# Substitutions in a minibinder against a staphylococcal heavy metal-associated domain

The target is a heavy metal-associated domain-containing protein from Staphylococcus, possibly a single domain of it. The modelled site spans helical surface and an adjoining loop.

Target sequence: MSEQKVKLMEEEMNVYRVQGFTCANCAGKFEKNVKKIPGVQDAKVNCGASKIDVYGNASVEELEKAGAFENLKVSPEKLANQTIQRVKDDT

Starting minibinder, 89 residues: RRAAFDFFQREFEEIKDRLPPRAAEIADEIFEVIKNTGSREQERIMRQFINALRSIVRNDLDPEEVFEWWIDAIDDEEIVAAARAIIRR

All structures and outcomes here come from computer modelling of the interface, and none is confirmed by experiment.

At the start, the binder's third helix lies along the target loop containing Ala68, Phe69, Glu70 and Asn71, while its fourth helix reaches target Asn33, Lys36, Ile37, Lys65 and Ala66. Each candidate is made from, and compared with, the working design, meaning the best so far. All substitutions are in the binder, and target residues are labelled as such.

## Aspartate in place of Asn51, leucine in place of Glu65

What follows from adding a negative charge to helix 3 while removing one from helix 4?

Result: Predicted affinity is far lower. Asn51 rests against target Glu70 and Asn71, and Glu65 forms a salt bridge with target Lys65. The candidate cannot be placed reliably, so repulsion from target Glu70 and loss of the bridge are only possible causes.

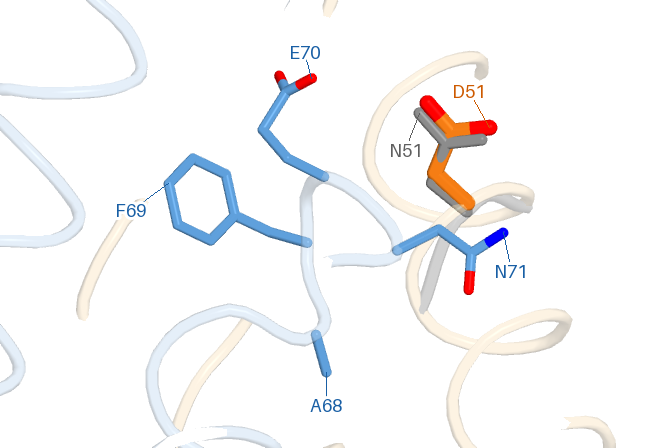
Aspartate (orange) in place of Asn51 (gray), overlaid on the earlier pose, with target Ala68, Phe69, Glu70 and Asn71 (blue). In every panel, a dashed line is a polar contact in that particular model; the text counts only contacts that most of the models share.

## Tyrosine in place of Arg44, histidine in place of Asn59

How do two new rings on helix 3 fare?

Result: The pair is strongly disfavored by the calculation. Unlike the arginine, Tyr44 makes steady contacts, touching target Cys26 and hydrogen bonding to target Glu70. His59 adds a hydrogen bond to target Glu64 but loses the asparagine's bond to the backbone of target Leu72. That loss may matter, though neither substitution is tested alone.

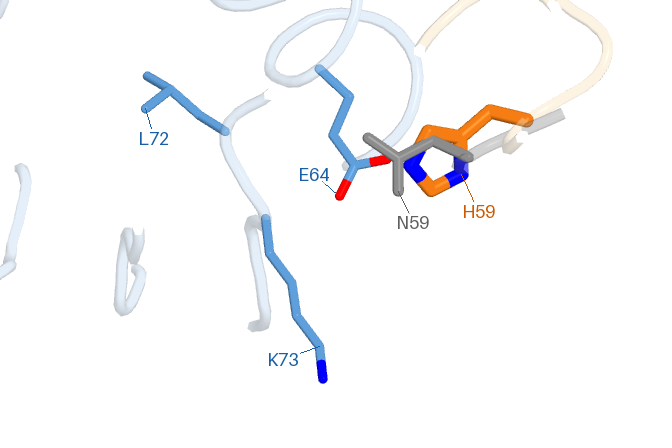
Histidine in place of Asn59, with target Glu64, Leu72 and Lys73.

## Glutamine in place of Ala73

What does a longer, polar side chain do at this helix 4 position?

Result: It is predicted to boost binding, and the candidate becomes the working design. Glutamine lies against target Phe69, as alanine does, while binder Asn51 gains a hydrogen bond to that residue's backbone. The benefit may therefore come partly from how the binder settles against the loop.

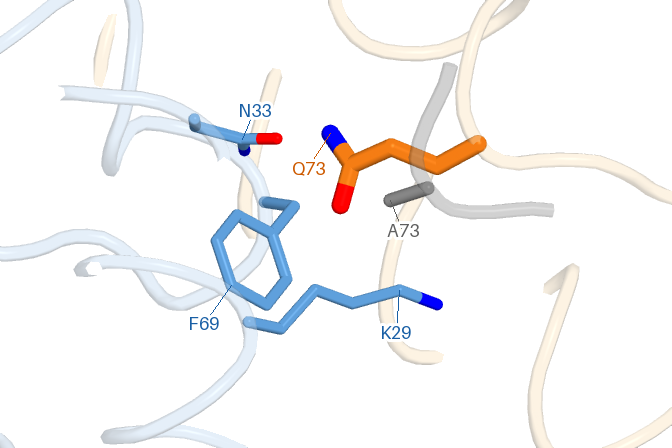
Glutamine in place of Ala73, with target Lys29, Asn33 and Phe69.

## Tyrosine in place of Arg54

Does exchanging a positive charge for an aromatic ring on helix 3 matter?

Result: The exchange is computed to be highly unfavorable. Both side chains only graze target Asn71, so the contacts do not explain the outcome.

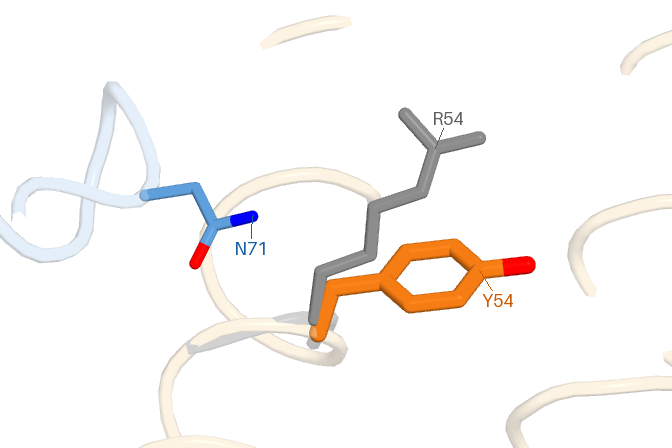
Tyrosine in place of Arg54, with target Asn71.

## Phenylalanine in place of Gln48, tyrosine in place of Leu61

What happens with aromatic residues in helix 3 and the following loop?

Result: Together they are predicted to diminish binding sharply. In the working design, Gln48 meets target Phe69, and Leu61 meets target Glu64 and Lys65. The rings may crowd these spots, but no dependable complex emerges to show it.

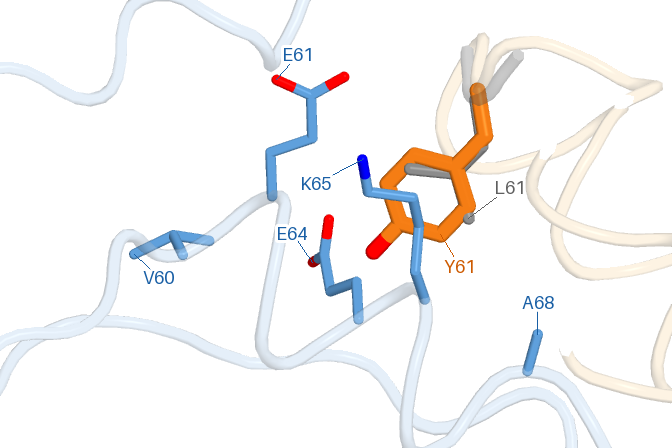
Tyrosine in place of Leu61, overlaid on the earlier pose, with target Val60, Glu61, Glu64, Lys65 and Ala68.

## Methionine in place of Ala52, histidine in place of Arg54

How does helix 3 take these two nearby substitutions?

Result: Predicted affinity falls steeply, and the binder's placement becomes uncertain. Ala52 sits close enough to target Ala68 for their backbones to hydrogen bond, so methionine may lack room. Losing Arg54 could also contribute, given the outcome with tyrosine there.

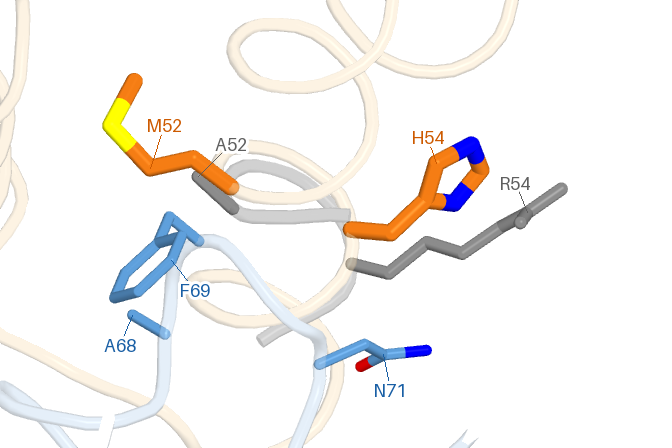
Methionine in place of Ala52 and histidine in place of Arg54, with target Ala68, Phe69 and Asn71.

## Leucine in place of Trp69

What is the effect of a smaller hydrophobic residue here on helix 4?

Result: It is predicted to be very harmful. Tryptophan spans target Asn33, Lys36, Ile37, Lys65 and Ala66, whereas leucine reaches only target Lys65. The broad indole ring probably covers nonpolar surface, including the lysines' carbon chains, that leucine leaves exposed.

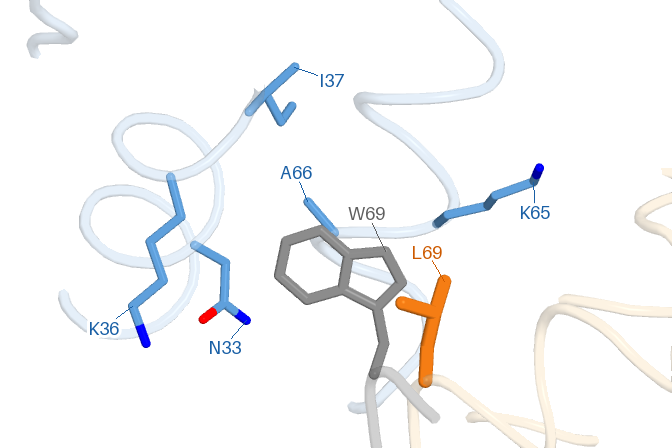
Leucine in place of Trp69, with target Asn33, Lys36, Ile37, Lys65 and Ala66.

## Tyrosine in place of Asn59

How does a phenol ring compare with a small amide at the end of helix 3?

Result: The calculation strongly disfavors it. Asn59 fits against target Glu64 and hydrogen bonds to the backbone of target Leu72. Tyrosine may be too bulky for that arrangement, although its own contacts cannot be assigned with confidence.

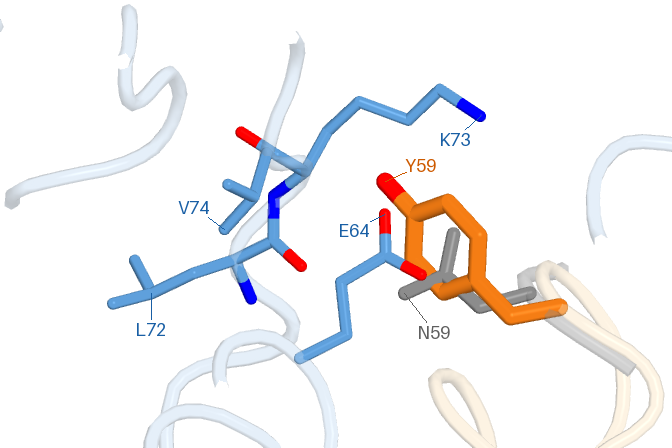
Tyrosine in place of Asn59, overlaid on the earlier pose, with target Glu64, Leu72, Lys73 and Val74.

## Lysine in place of Asn59

What about a flexible, positive side chain at the same position?

Result: Predicted affinity is much lower. Lysine could in principle pair with target Glu64, but the candidate has no trustworthy placement. The histidine, tyrosine and lysine candidates together suggest that asparagine's short reach to the target backbone is hard to reproduce.

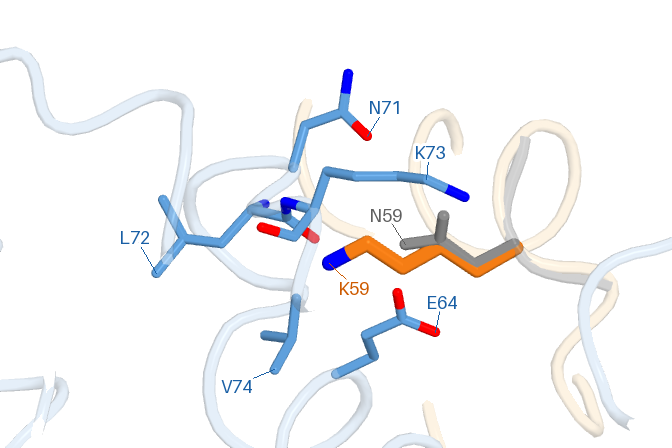
Lysine in place of Asn59, overlaid on the earlier pose, with target Glu64, Asn71, Leu72, Lys73 and Val74.

## Valine in place of Leu61

What comes of shortening this loop side chain?

Result: The substitution is computed to be very unfavorable. Leucine leans on target Glu64 and Lys65, and valine, which branches nearer the backbone, may fall short of them. The modelled complex is too uncertain to confirm this.

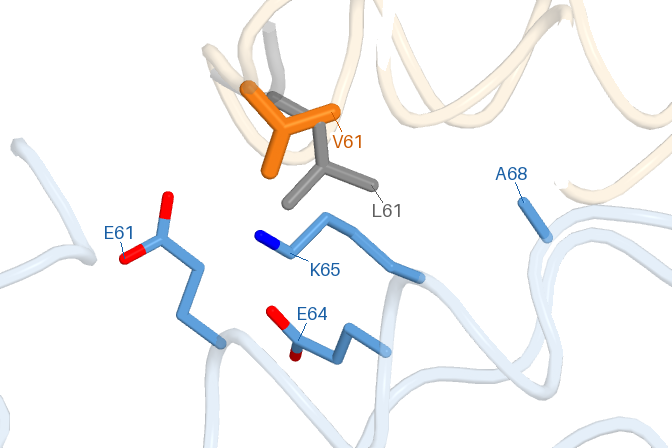
Valine in place of Leu61, overlaid on the earlier pose, with target Glu61, Glu64, Lys65 and Ala68.

## Threonine in place of Ala52, alanine in place of Val80

What if a helix 3 side chain grows while one in helix 5 shrinks?

Result: The pair is predicted to diminish binding greatly. Thr52 keeps alanine's packing and backbone hydrogen bond with target Ala68, and position 80 has no lasting target contact in either form. These contacts leave the drop unexplained, though altered packing within the binder is possible.

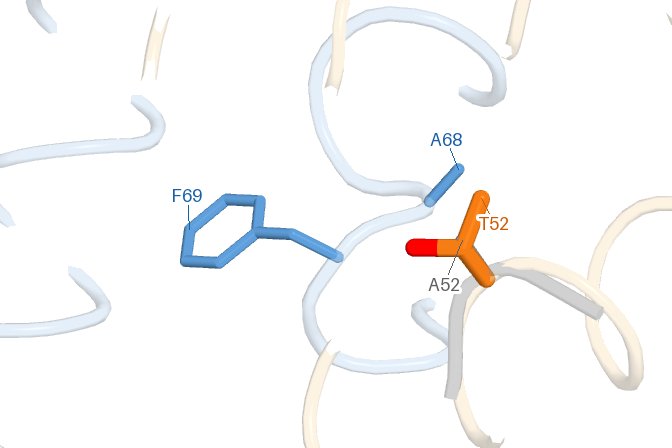
Threonine in place of Ala52, with target Ala68 and Phe69.

## Glycine in place of Gln48

How does the design respond to removing this helix 3 side chain?

Result: Removal is predicted to be severely harmful, and no reliable binding arrangement is found. Glycine has nothing to replace glutamine's contact with target Phe69, and its flexibility may also loosen the helix.

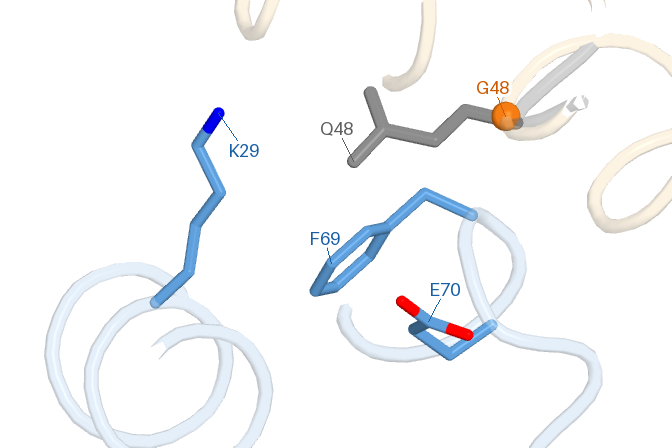
Glycine in place of Gln48, overlaid on the earlier pose, with target Lys29, Phe69 and Glu70.

## Tyrosine in place of Trp69

How does a different aromatic residue perform here?

Result: Predicted affinity is far lower. Tyrosine retains target Asn33, Lys65 and Ala66 but loses target Lys36 and Ile37. A new hydrogen bond from binder Gln48 to target Glu70 does not compensate. As with leucine, incomplete coverage of the patch is the likely cause.

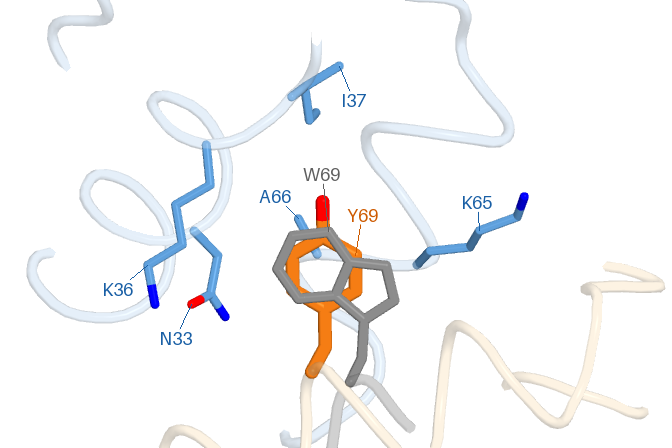
Tyrosine in place of Trp69, with target Asn33, Lys36, Ile37, Lys65 and Ala66.

## Glutamine in place of Glu65

What does neutralizing this helix 4 charge do?

Result: It is predicted to be harmless, with about the same outcome, and the working design keeps Glu65. Glutamate forms a salt bridge with target Lys65 but lies near the like charge of target Glu61. Glutamine still touches that lysine and hydrogen bonds to it, so lost attraction and relieved repulsion may roughly cancel.

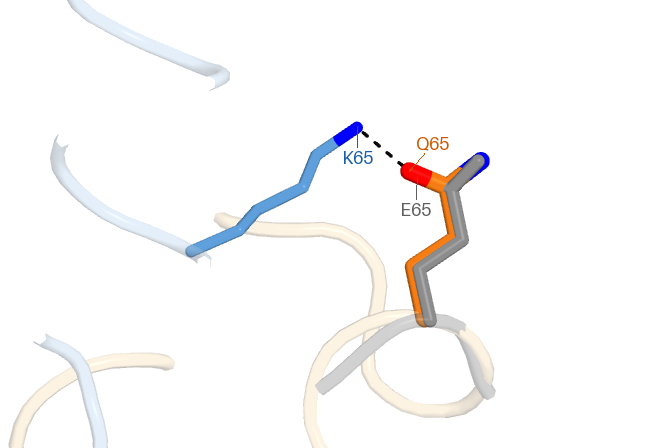
Glutamine in place of Glu65, with target Lys65.

## Phenylalanine in place of Leu61

How does a nonpolar ring fare in the binder's loop?

Result: It is heavily disfavored by the calculation. Phenylalanine adds target Glu61 to leucine's contacts with target Glu64 and Lys65. Elsewhere, hydrogen bonds form to target Glu70 and Lys29, while binder Asn51 loses its bond to target Phe69 and binder Asn59 its packing against target Glu64. A ring with no polar group may suit the nearby carboxylates poorly.

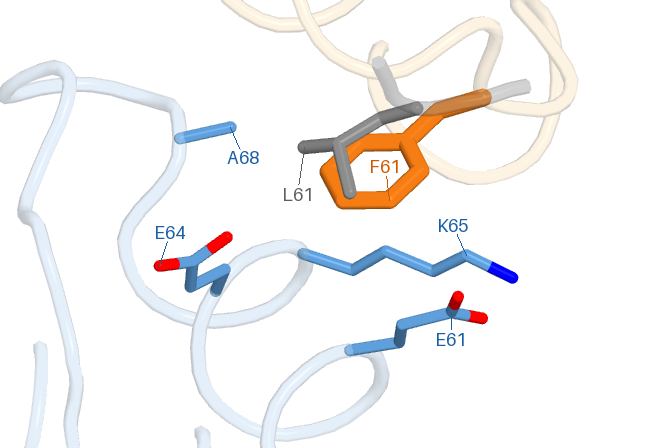
Phenylalanine in place of Leu61, with target Glu61, Glu64, Lys65 and Ala68.

## Histidine in place of Leu61, methionine in place of Gln73

What follows when the loop becomes more polar and helix 4 less so?

Result: The combination is computed to be highly unfavorable. Leu61 contacts target Glu64 and Lys65, and Gln73 contacts target Phe69, but their replacements cannot be located reliably against the target. Either substitution could be responsible.

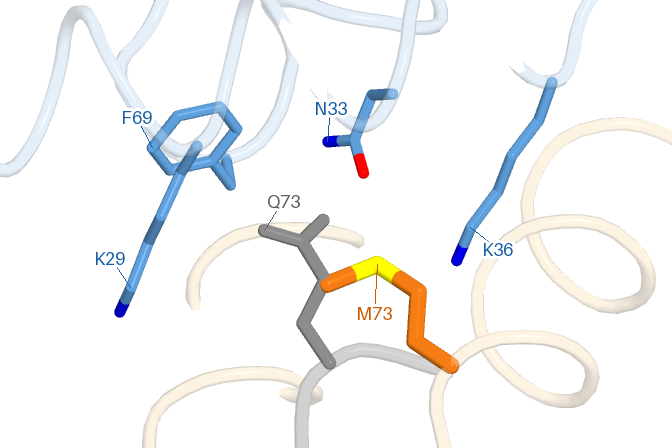
Methionine in place of Gln73, with target Lys29, Asn33, Lys36 and Phe69.

## Tryptophan in place of Leu61, threonine in place of Gln73

What about an indole and a short hydroxyl side chain at these positions?

Result: Predicted affinity is higher, and both substitutions enter the working design. Trp61 keeps leucine's contacts with target Glu64 and Lys65, and also covers and hydrogen bonds to target Glu61. Thr73 stays against target Phe69 and adds packing and a backbone hydrogen bond with target Lys29.

Elsewhere, binder Asp75 gains a salt bridge with target Lys29, Gln48 a hydrogen bond to target Glu70, and Trp69 a backbone hydrogen bond with target Asn33, while Asn51 and Asn59 give up some packing. Combining a broad ring with a hydrogen bond donor may distinguish tryptophan from the other residues tried at 61, but neither substitution can be credited alone.

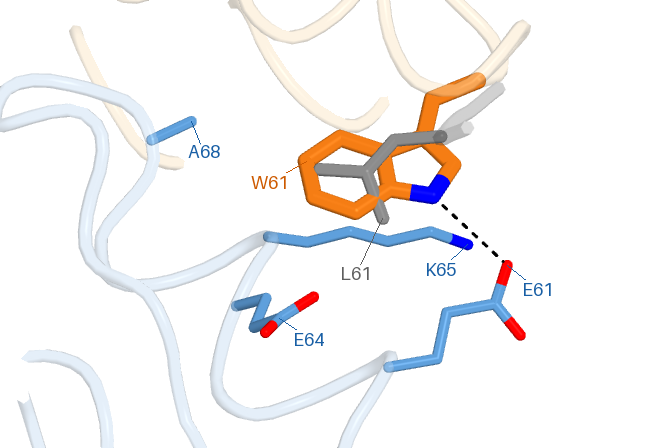
Tryptophan in place of Leu61, with target Glu61, Glu64, Lys65 and Ala68.

## Asparagine in place of Arg44, tryptophan in place of Asp75

What happens when neutral residues replace charges in helix 3 and the loop after helix 4?

Result: The pair is predicted to diminish binding and is not kept. Arg44 only brushes target Asn25, while Asp75 pairs with target Lys29. Neither replacement holds a steady contact, which makes the lost salt bridge a plausible but unproven cause.

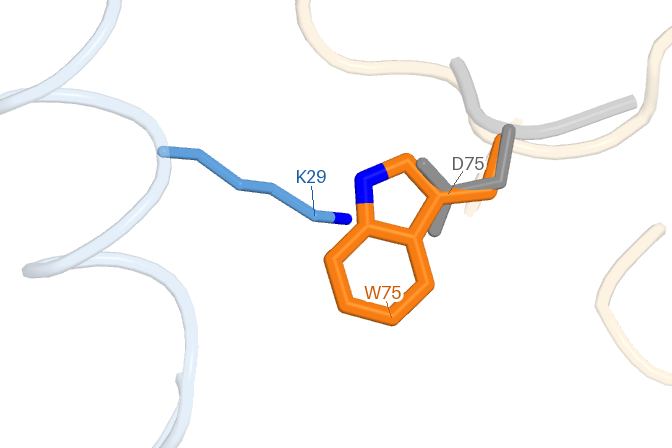
Tryptophan in place of Asp75, with target Lys29.

## The final design and what the target wants

The best design carries tryptophan in place of Leu61 and threonine in place of the original Ala73. Its predicted affinity is far higher than that of the start, and its interface is modelled with confidence.

Final sequence: RRAAFDFFQREFEEIKDRLPPRAAEIADEIFEVIKNTGSREQERIMRQFINALRSIVRNDWDPEEVFEWWIDTIDDEEIVAAARAIIRR

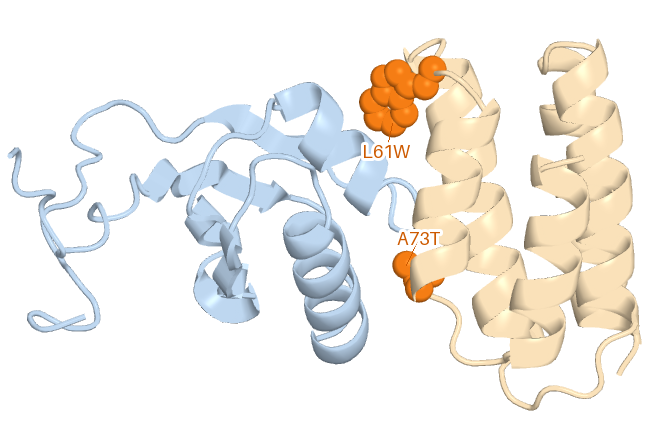
The final complex, with the target pale blue, the binder pale orange and side chains that differ from the start as orange spheres.

The predictions favor two tryptophans against the target's helices. Trp69 spans the patch around target Ile37 and Ala66, and Trp61, favored together with Thr73, combines packing with a hydrogen bond to target Glu61. Thr73 touches both target Lys29 and Phe69. Around them, binder Glu65, Asp72 and Asp75 pair with target Lys65, Lys36 and Lys29 respectively, although a neutral amide at 65 does about as well in an earlier working design.

Along the target loop, the favored design presents polar side chains. Gln48 hydrogen bonds to target Glu70, Asn51 and Ser55 to the loop's backbone, and Ser55 and Arg58 to target Asn71.

The predictions argue against smaller residues at binder position 69, glycine at 48, valine or phenylalanine at 61, tyrosine at 54, and larger replacements for Asn59. Keeping Ala52 small and Asp75 acidic also looks prudent, though that evidence comes only from paired substitutions.